Mutating an antibody against a bacterial plasmid stabilization protein

The target is a bacterial plasmid stabilization system protein, or possibly one domain of it: MKWSHTRRSRRDYDTAPSTVQAAFEKQLQLLLKDPHHPSLRTKKYQGADNIWQARVNRDWRFYFLIEANVYTILAIIPHPK

The starting binder is an antibody Fv, with heavy-chain and light-chain variable domains: VH: QVQLQESGAEVMKPGASVKISCKATGYTYTWDTAEWVKQRPGHGLEWIGEIIVSFGITYYNEKFKGKATFTADTSSNTAYMQLSSLTSEDSAVYYCARLIRDFQYWGQGTTLTVSS VL: DIELTQSPATLSVTPGDSVSLSCRASQSIDDYLHWYQQKSHESPRLLIKYASTLVSGIPSRFSGSGSGTDFTLSINSVETEDFGMYFCQQDLILPLTFGGGTKLEIK

A model of the two together, with the target as the first chain:
């Protein structure tokens, strides 16, 4: 699998705290290797858009699309309450 | 081909409210960020705020808090902006722009005229 | 708020001239600077993203450079269709902000 940022997720990453940046990088490597890894807590986000959610850390999530062989990162944001 | 269609021009009286729509077609994803921009002669382009359409998560420019309210309908792929308590200062062209993955698309603009 | 200062306010040129438009940010925005063209009675059109990346479908006579606080949009050999307004915009720090614009007009 390959991956890419969107304009939104690139901004999210670059403005996130350094601890969140490091956690996202680790979780992204896990996603590329094993999308079912328990640490990711990967699940389908609501709707018919094929949008997926995975865990960055306790307080942060990232969202992505799966298309062919590419994970497209949509956002990296604090978990809505 | 992605196209954004805004609602048509509006003539409103002071004190009224208006709801401007921004519908995306030719696009099968509902994940995007809708940006709202105000343009007046002499004031350039002003960012009003944004909504992450699939989540309903909103961010407002402080200048427009209390003036603008964003909503979205993911089933119709339509973002909305409501402007309340209209004054002549609200007379402008309002653009929606949709940031869809790595591409940006603009609506045709909605001209709002507020006059007594 | 990040202020974007565009200069000059107006450029009067003849088709075939090469021009440079300046955008200066009040603080570093890394490469989060984008350039738009707006012709009369039209919506803005994205030309350059991330300071220097040409958007697909935009003519190669457009180019961008800079990072941090100082950015330049260049048009090599202006064509008649290029006349109009040019805006820079930053999206690193909310609120998103636009420059005041540079008008490119026929001499």

The site has two chemical characters. A helix on the target presents the arginines R7, R8, R10 and R11, followed by D14 and T15. Nearby strands and loops offer a largely hydrophobic patch of Y45, I51, Y63, L74, A75 and I77, along with the polar H5, T6, E67 and T72. At the start, the light chain lies along the helix, while the heavy chain reaches both the helix and the patch.

All structures and outcomes here are computed, so read every effect on binding as a prediction and not a measurement. Each round mutates the parent sequence, meaning the best design so far, and is compared with it. Residues are numbered sequentially along each chain, without an antibody numbering scheme.

Round 1. Heavy-chain L99T, in CDR-H3, ranks lower than the parent sequence. The leucine rests against the target's R7, whose side chain has a greasy stretch beneath its charged tip. Threonine is shorter and more polar, so it may cover that stretch less well in this setting. The model cannot place the variant reliably, which leaves its contacts unknown. Leucine stays.

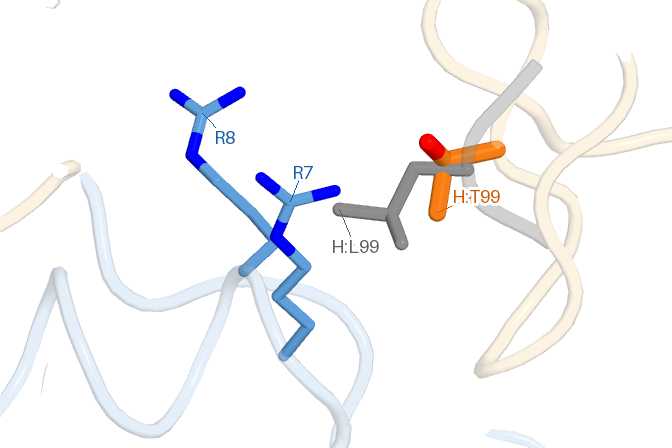
Heavy-chain L99T beside target R7 and R8, with the old side chain in gray, the new one in orange and target residues in blue. Only one of the repeated predictions is pictured each time, with dashes for its possible hydrogen bonds; some don't hold up in repeat predictions, and the text doesn't count them.

Round 2. Heavy-chain Y29F and T30D, both in CDR-H1, are predicted to weaken binding. Y29 lies against the target's E67 and hydrogen bonds to it, and phenylalanine lacks the hydroxyl for such a bond. T30 only grazes the target's D49, where an aspartate would bring like charges together. Either could hurt, but no dependable structure emerges to tell them apart, and neither is kept.

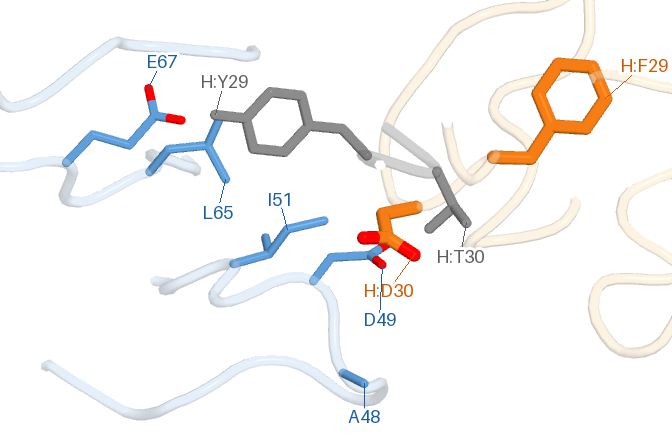
Heavy-chain Y29F and T30D, laid onto the earlier design's pose, near target D49, L65 and E67.

Round 3. With heavy-chain L99Q and light-chain L92Y, the design is less likely to bind, by the model. Glutamine puts a polar amide where leucine meets the target's R7. In CDR-L3, tyrosine adds a bulky ring at a position that only skims target R11 and T15. The variant's placement is uncertain, so the cause is too. The parent sequence is unchanged.

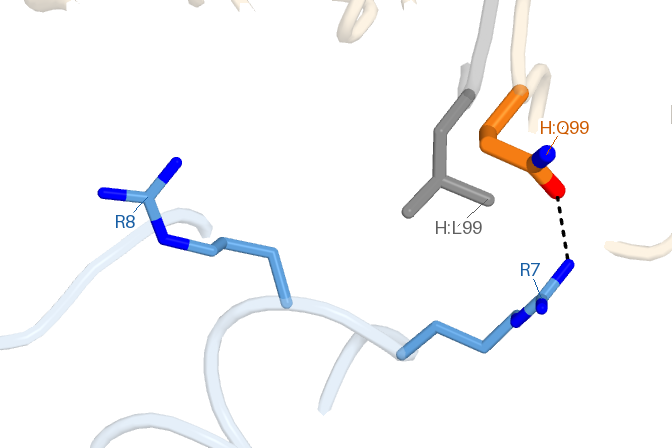
Heavy-chain L99Q near target R7 and R8.

Round 4. The CDR-H2 pair of heavy-chain E50Y and F55W is computed to be unfavorable. E50 forms salt bridges with the target's R8 and R11, which a neutral tyrosine cannot reproduce. F55 sits against target Y45, Y63 and I77, where tryptophan would need more room. Lost charge pairing and crowding are both plausible, though the model settles on no clear arrangement. Both mutations are dropped.

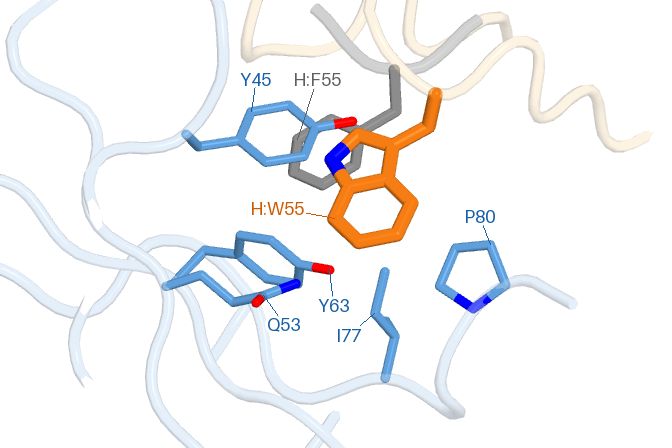
Heavy-chain F55W, laid onto the earlier design's pose, among target Y45, Y63 and I77.

Round 5. Heavy-chain I52L, F55L and R101K together rank far higher. L52 keeps the isoleucine's contact with the target's R8. L55 gives up target I77 but stays against Y45 and Y63, and its backbone now hydrogen bonds to Y45. In CDR-H3, K101 preserves the salt bridge to target E67 while losing touch with T6. Elsewhere, heavy-chain W31 trades target I51 for T6, and heavy-chain Y59 comes to rest on R8. The smaller residue at 55 may let CDR-H2 settle more snugly, but the gain belongs to the three mutations as a group. This becomes the parent sequence.

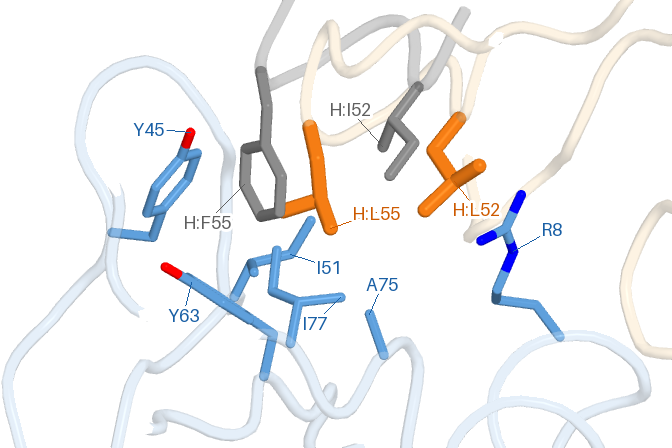
Heavy-chain F55L and I52L with target R8, Y45, Y63 and I77.

Round 6. Heavy-chain I57P and light-chain L94E are predicted to strengthen binding. At the CDR-L3 position, leucine hardly reaches the target's R11, whereas glutamate forms a salt bridge with it. An acid is a natural partner for this arginine-rich helix. In CDR-H2, proline loses most of the isoleucine's contact with target I77, though it may stiffen the loop. The salt bridge is the more obvious explanation, but this round does not separate the two. Both carry forward.

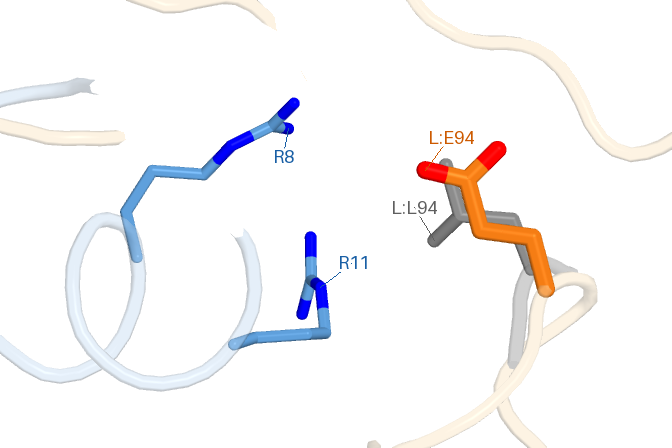
Light-chain L94E near target R8 and R11.

Round 7. Heavy-chain L99T is tried on the current parent sequence, and the modelled interaction gets stronger. Threonine still lies against the target's R7. That arginine gains a salt bridge with heavy-chain E35 and no longer nestles against light-chain H34 and Y50, so the shorter side chain may be letting it shift toward the acid. The same mutation ranks lower in round 1, which shows that its effect depends on the surrounding sequence. T99 is kept.

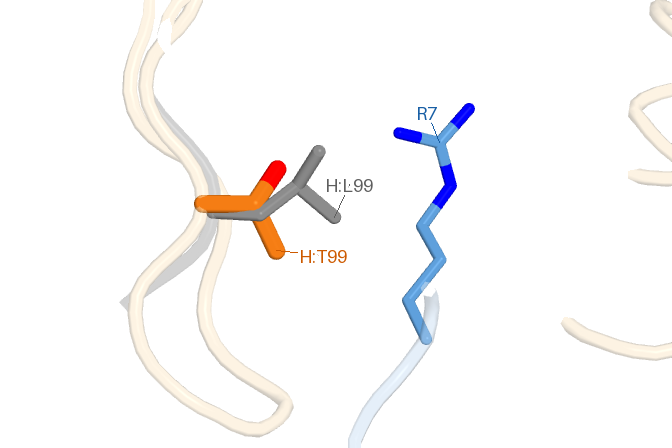
Heavy-chain L99T next to target R7.

Round 8. Heavy-chain L52T and D102G with light-chain E94I rank far lower. In the parent sequence, E94 now pairs with both R8 and R11 of the target, and isoleucine removes that charge. Threonine at 52 offers less hydrophobic surface to R8. D102 has no lasting hold on the target, but glycine could loosen CDR-H3. These remain inferences, because the variant yields no trustworthy model of the complex. None is retained.

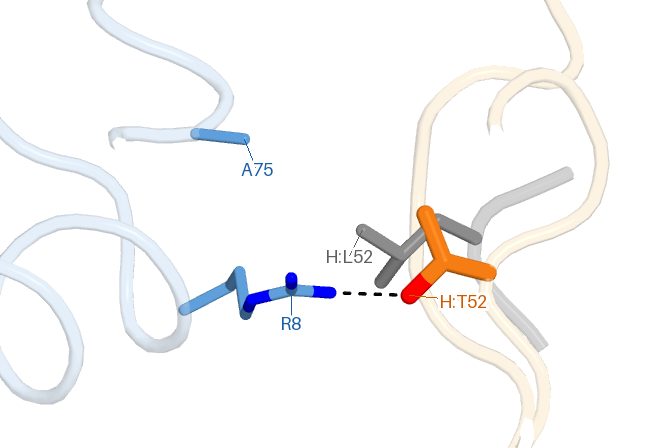
Heavy-chain L52T near target R8 and A75.

Round 9. The combination of heavy-chain D102N and F103D with light-chain D91N is computed to be favorable. Where D102 makes no consistent contact, N102 hydrogen bonds to the target backbone at H5 and R7 and leans on T6. An amide can donate hydrogen bonds, which a charged aspartate cannot. Neighboring heavy-chain K101 gains contact with T6 and a backbone-to-backbone hydrogen bond with R7. Position 103 stays clear of the target before and after. Light-chain 91 exchanges its salt bridge to R7 for a hydrogen bond to R11, and the bridge from heavy-chain E35 to R7 also disappears. A closer fit of CDR-H3 to the target backbone may outweigh the lost charge pairs. All three mutations enter the parent sequence.

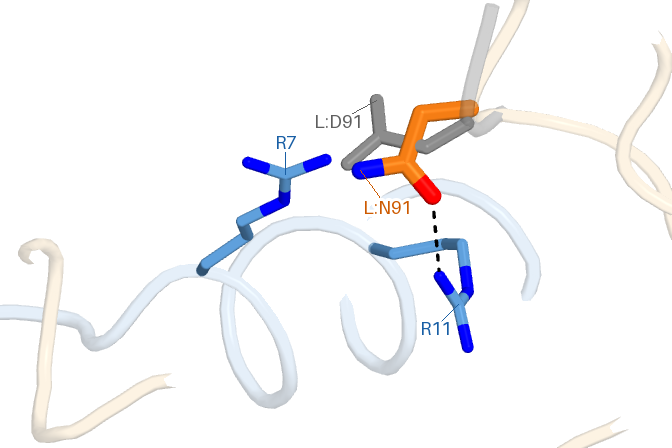
Light-chain D91N with target R7 and R11.

Round 10. Heavy-chain L55F and Y59D plus light-chain D31E make the design much less likely to bind, by the model. Phenylalanine restores bulk where L55 fits against the target's Y45 and Y63. Aspartate at 59 could attract target R8, but it removes a tyrosine that both cushions that arginine and hydrogen bonds to it. In CDR-L1, glutamate keeps the charge that pairs with target R10 but changes its reach. With no convincing placement of the variant, the blame cannot be assigned. The parent sequence stands.

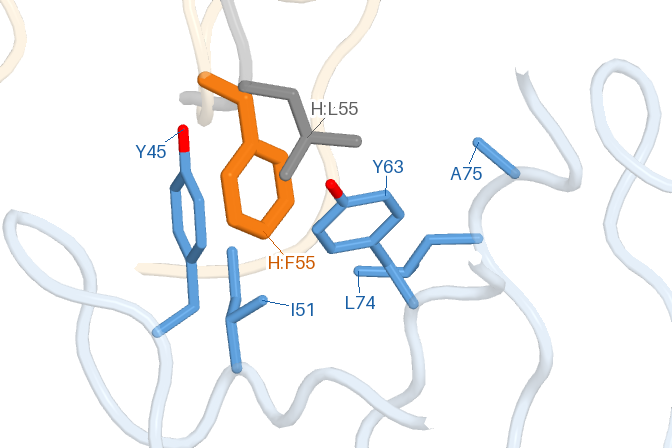
Heavy-chain L55F, laid onto the earlier design's pose, near target Y45, I51, Y63 and L74.

Round 11. Light-chain E94Q alone is predicted to weaken binding. Glutamine is nearly the same shape as glutamate but carries no charge. The salt bridges to the target's R8 and R11 give way to a faint touch on R11. Light-chain Y50 regains contact with target R7, while heavy-chain N102 loses its hold on H5 and T6. This single swap is the cleanest evidence that negative charge matters at 94, and glutamate remains.

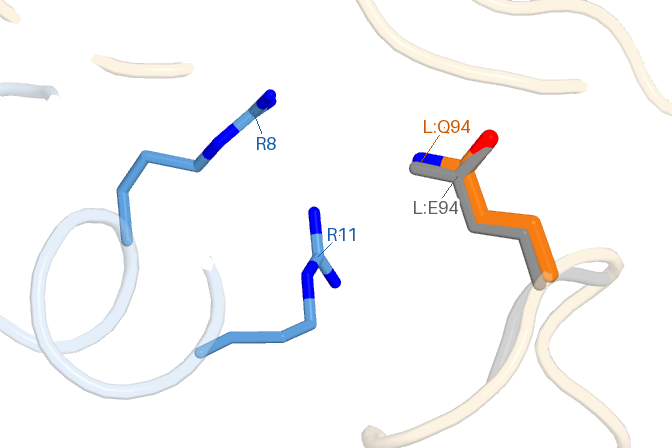
Light-chain E94Q beside target R8 and R11.

Round 12. When heavy-chain W31L joins light-chain L92F, the modelled interaction gets much weaker. The CDR-H1 tryptophan spans the target's I51 and L74, while leucine reaches only L74. Phenylalanine at 92 merely brushes target R11 and T15, where leucine sits properly against T15. Heavy-chain K101 also loses its contacts with target T6 and T72 and its backbone bond to R7. Poorer fit at either mutated site may be unseating CDR-H3. Both are discarded.

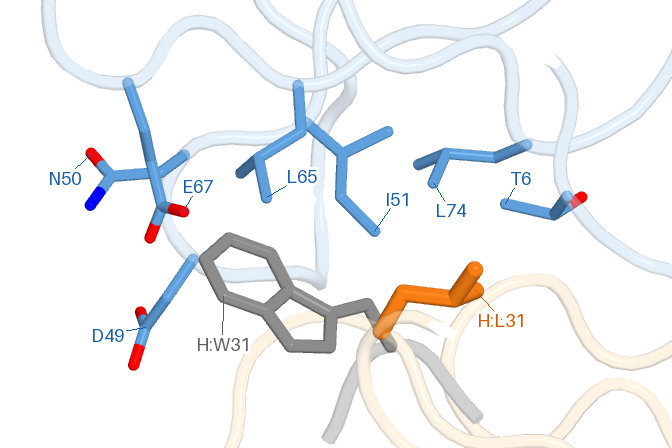
Heavy-chain W31L among target I51, L65 and L74.

Round 13. Heavy-chain E50D and N102H with light-chain Y50E are computed to be strongly unfavorable. The binder shifts on the target. The shorter heavy-chain D50 pairs with target R7 and R11 instead of R8 and R11. H102 lies against target E67 and hydrogen bonds to it, abandoning the asparagine's backbone bonds. In CDR-L2, glutamate loses the tyrosine's contact with target R10 and finds no stable partner, despite the nearby positive charge. Heavy-chain Y59, T99 and K101 also slip off target R8, R7 and T6, respectively. The new interactions apparently do not repay these losses, and the parent sequence is retained.

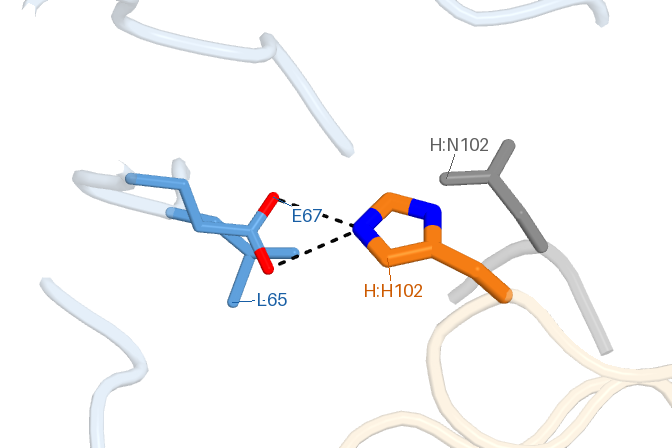
Heavy-chain N102H near target L65 and E67, with the old binder laid onto the new pose.

Round 14. Heavy-chain T30D, L52T and L55F are predicted to weaken binding considerably. Position 30 does not engage the target in either form. T52 loses the leucine's contact with target R8. F55 covers more of the patch, adding target I51 and L74 to Y45 and Y63, but the backbone hydrogen bond to Y45 is gone. Heavy-chain K101 again lets go of target T6, T72 and the R7 backbone. Wider hydrophobic coverage seems not to compensate, and this set is rejected.

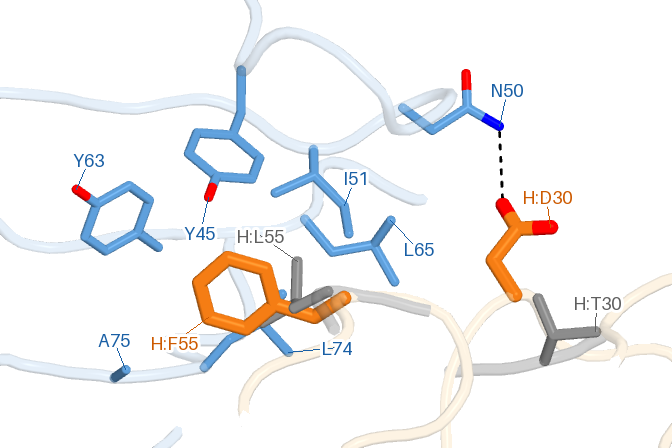
Heavy-chain L55F and T30D near target Y45, I51, Y63 and L74, with the old binder laid onto the new pose.

Round 15. Heavy-chain P57F with light-chain L92Y ranks far lower. Phenylalanine lies against the target's Y45, Y63 and I77, where proline only grazes I77, and Y92 keeps the contact with target T15. Heavy-chain Y29 and W31 pick up target E67 and T72, respectively, and heavy-chain E35 pairs with R7 again. These gains do not explain the outcome. The likelier clue is heavy-chain K101, which loses target T6, T72 and its backbone bond to R7. Neither mutation is kept.

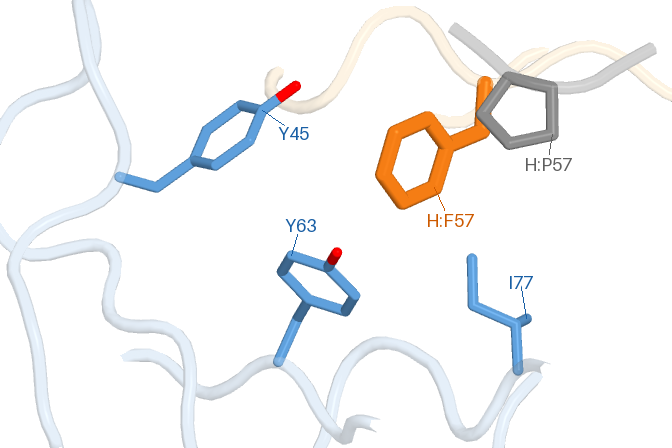
Heavy-chain P57F against target Y45, Y63 and I77.

The best design is the one from round 9, which ranks far above the start and has a confidently modelled interface. It carries heavy-chain I52L, F55L, I57P, L99T, R101K, D102N and F103D, with light-chain D91N and L94E.

Its sequence is: VH: QVQLQESGAEVMKPGASVKISCKATGYTYTWDTAEWVKQRPGHGLEWIGEILVSLGPTYYNEKFKGKATFTADTSSNTAYMQLSSLTSEDSAVYYCARTIKNDQYWGQGTTLTVSS VL: DIELTQSPATLSVTPGDSVSLSCRASQSIDDYLHWYQQKSHESPRLLIKYASTLVSGIPSRFSGSGSGTDFTLSINSVETEDFGMYFCQQNLIEPLTFGGGTKLEIK

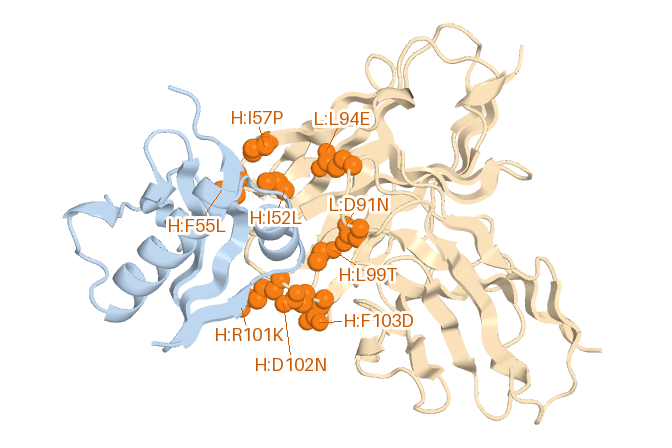
The whole final complex, with the target in pale blue, the binder in pale orange and side chains that differ from the start as orange spheres.

So what does this target want? Along its arginine-rich helix, the predictions favor well-placed acids: heavy-chain E50 and light-chain E94 for R8 and R11, and light-chain D31 for R10. They also favor uncharged side chains that lie along those arginines, with heavy-chain L52 and Y59 at R8, light-chain Y32 and Y50 at R10, and light-chain L96 at R11. Light-chain Y32 and N91 add hydrogen bonds to the helix. At R7, the small heavy-chain T99 is preferred, though only in the later sequence context.

In CDR-H3, the predictions favor a lysine at heavy-chain 101 for the target's E67 and an asparagine at 102, with both residues hydrogen bonding to the backbone at the start of the helix. Loss of some of that grip recurs among the lower-ranked variants. On the hydrophobic patch, they favor a broad tryptophan at heavy-chain 31 for I51 and L74, and a modest leucine at 55 for Y45 and Y63.

The predictions argue against removing the charge at light-chain 94. They also disfavor designs that put aromatic rings at heavy-chain 55 or 57 or light-chain 92, shrink heavy-chain 31 or 52, or trade the arginine-facing tyrosines for acids. Those changes appear only in combinations, so each is a caution more than a rule. Overall, the models favor a binder that matches the helix's charge and keeps CDR-H3 seated, even at the price of covering less of the hydrophobic patch.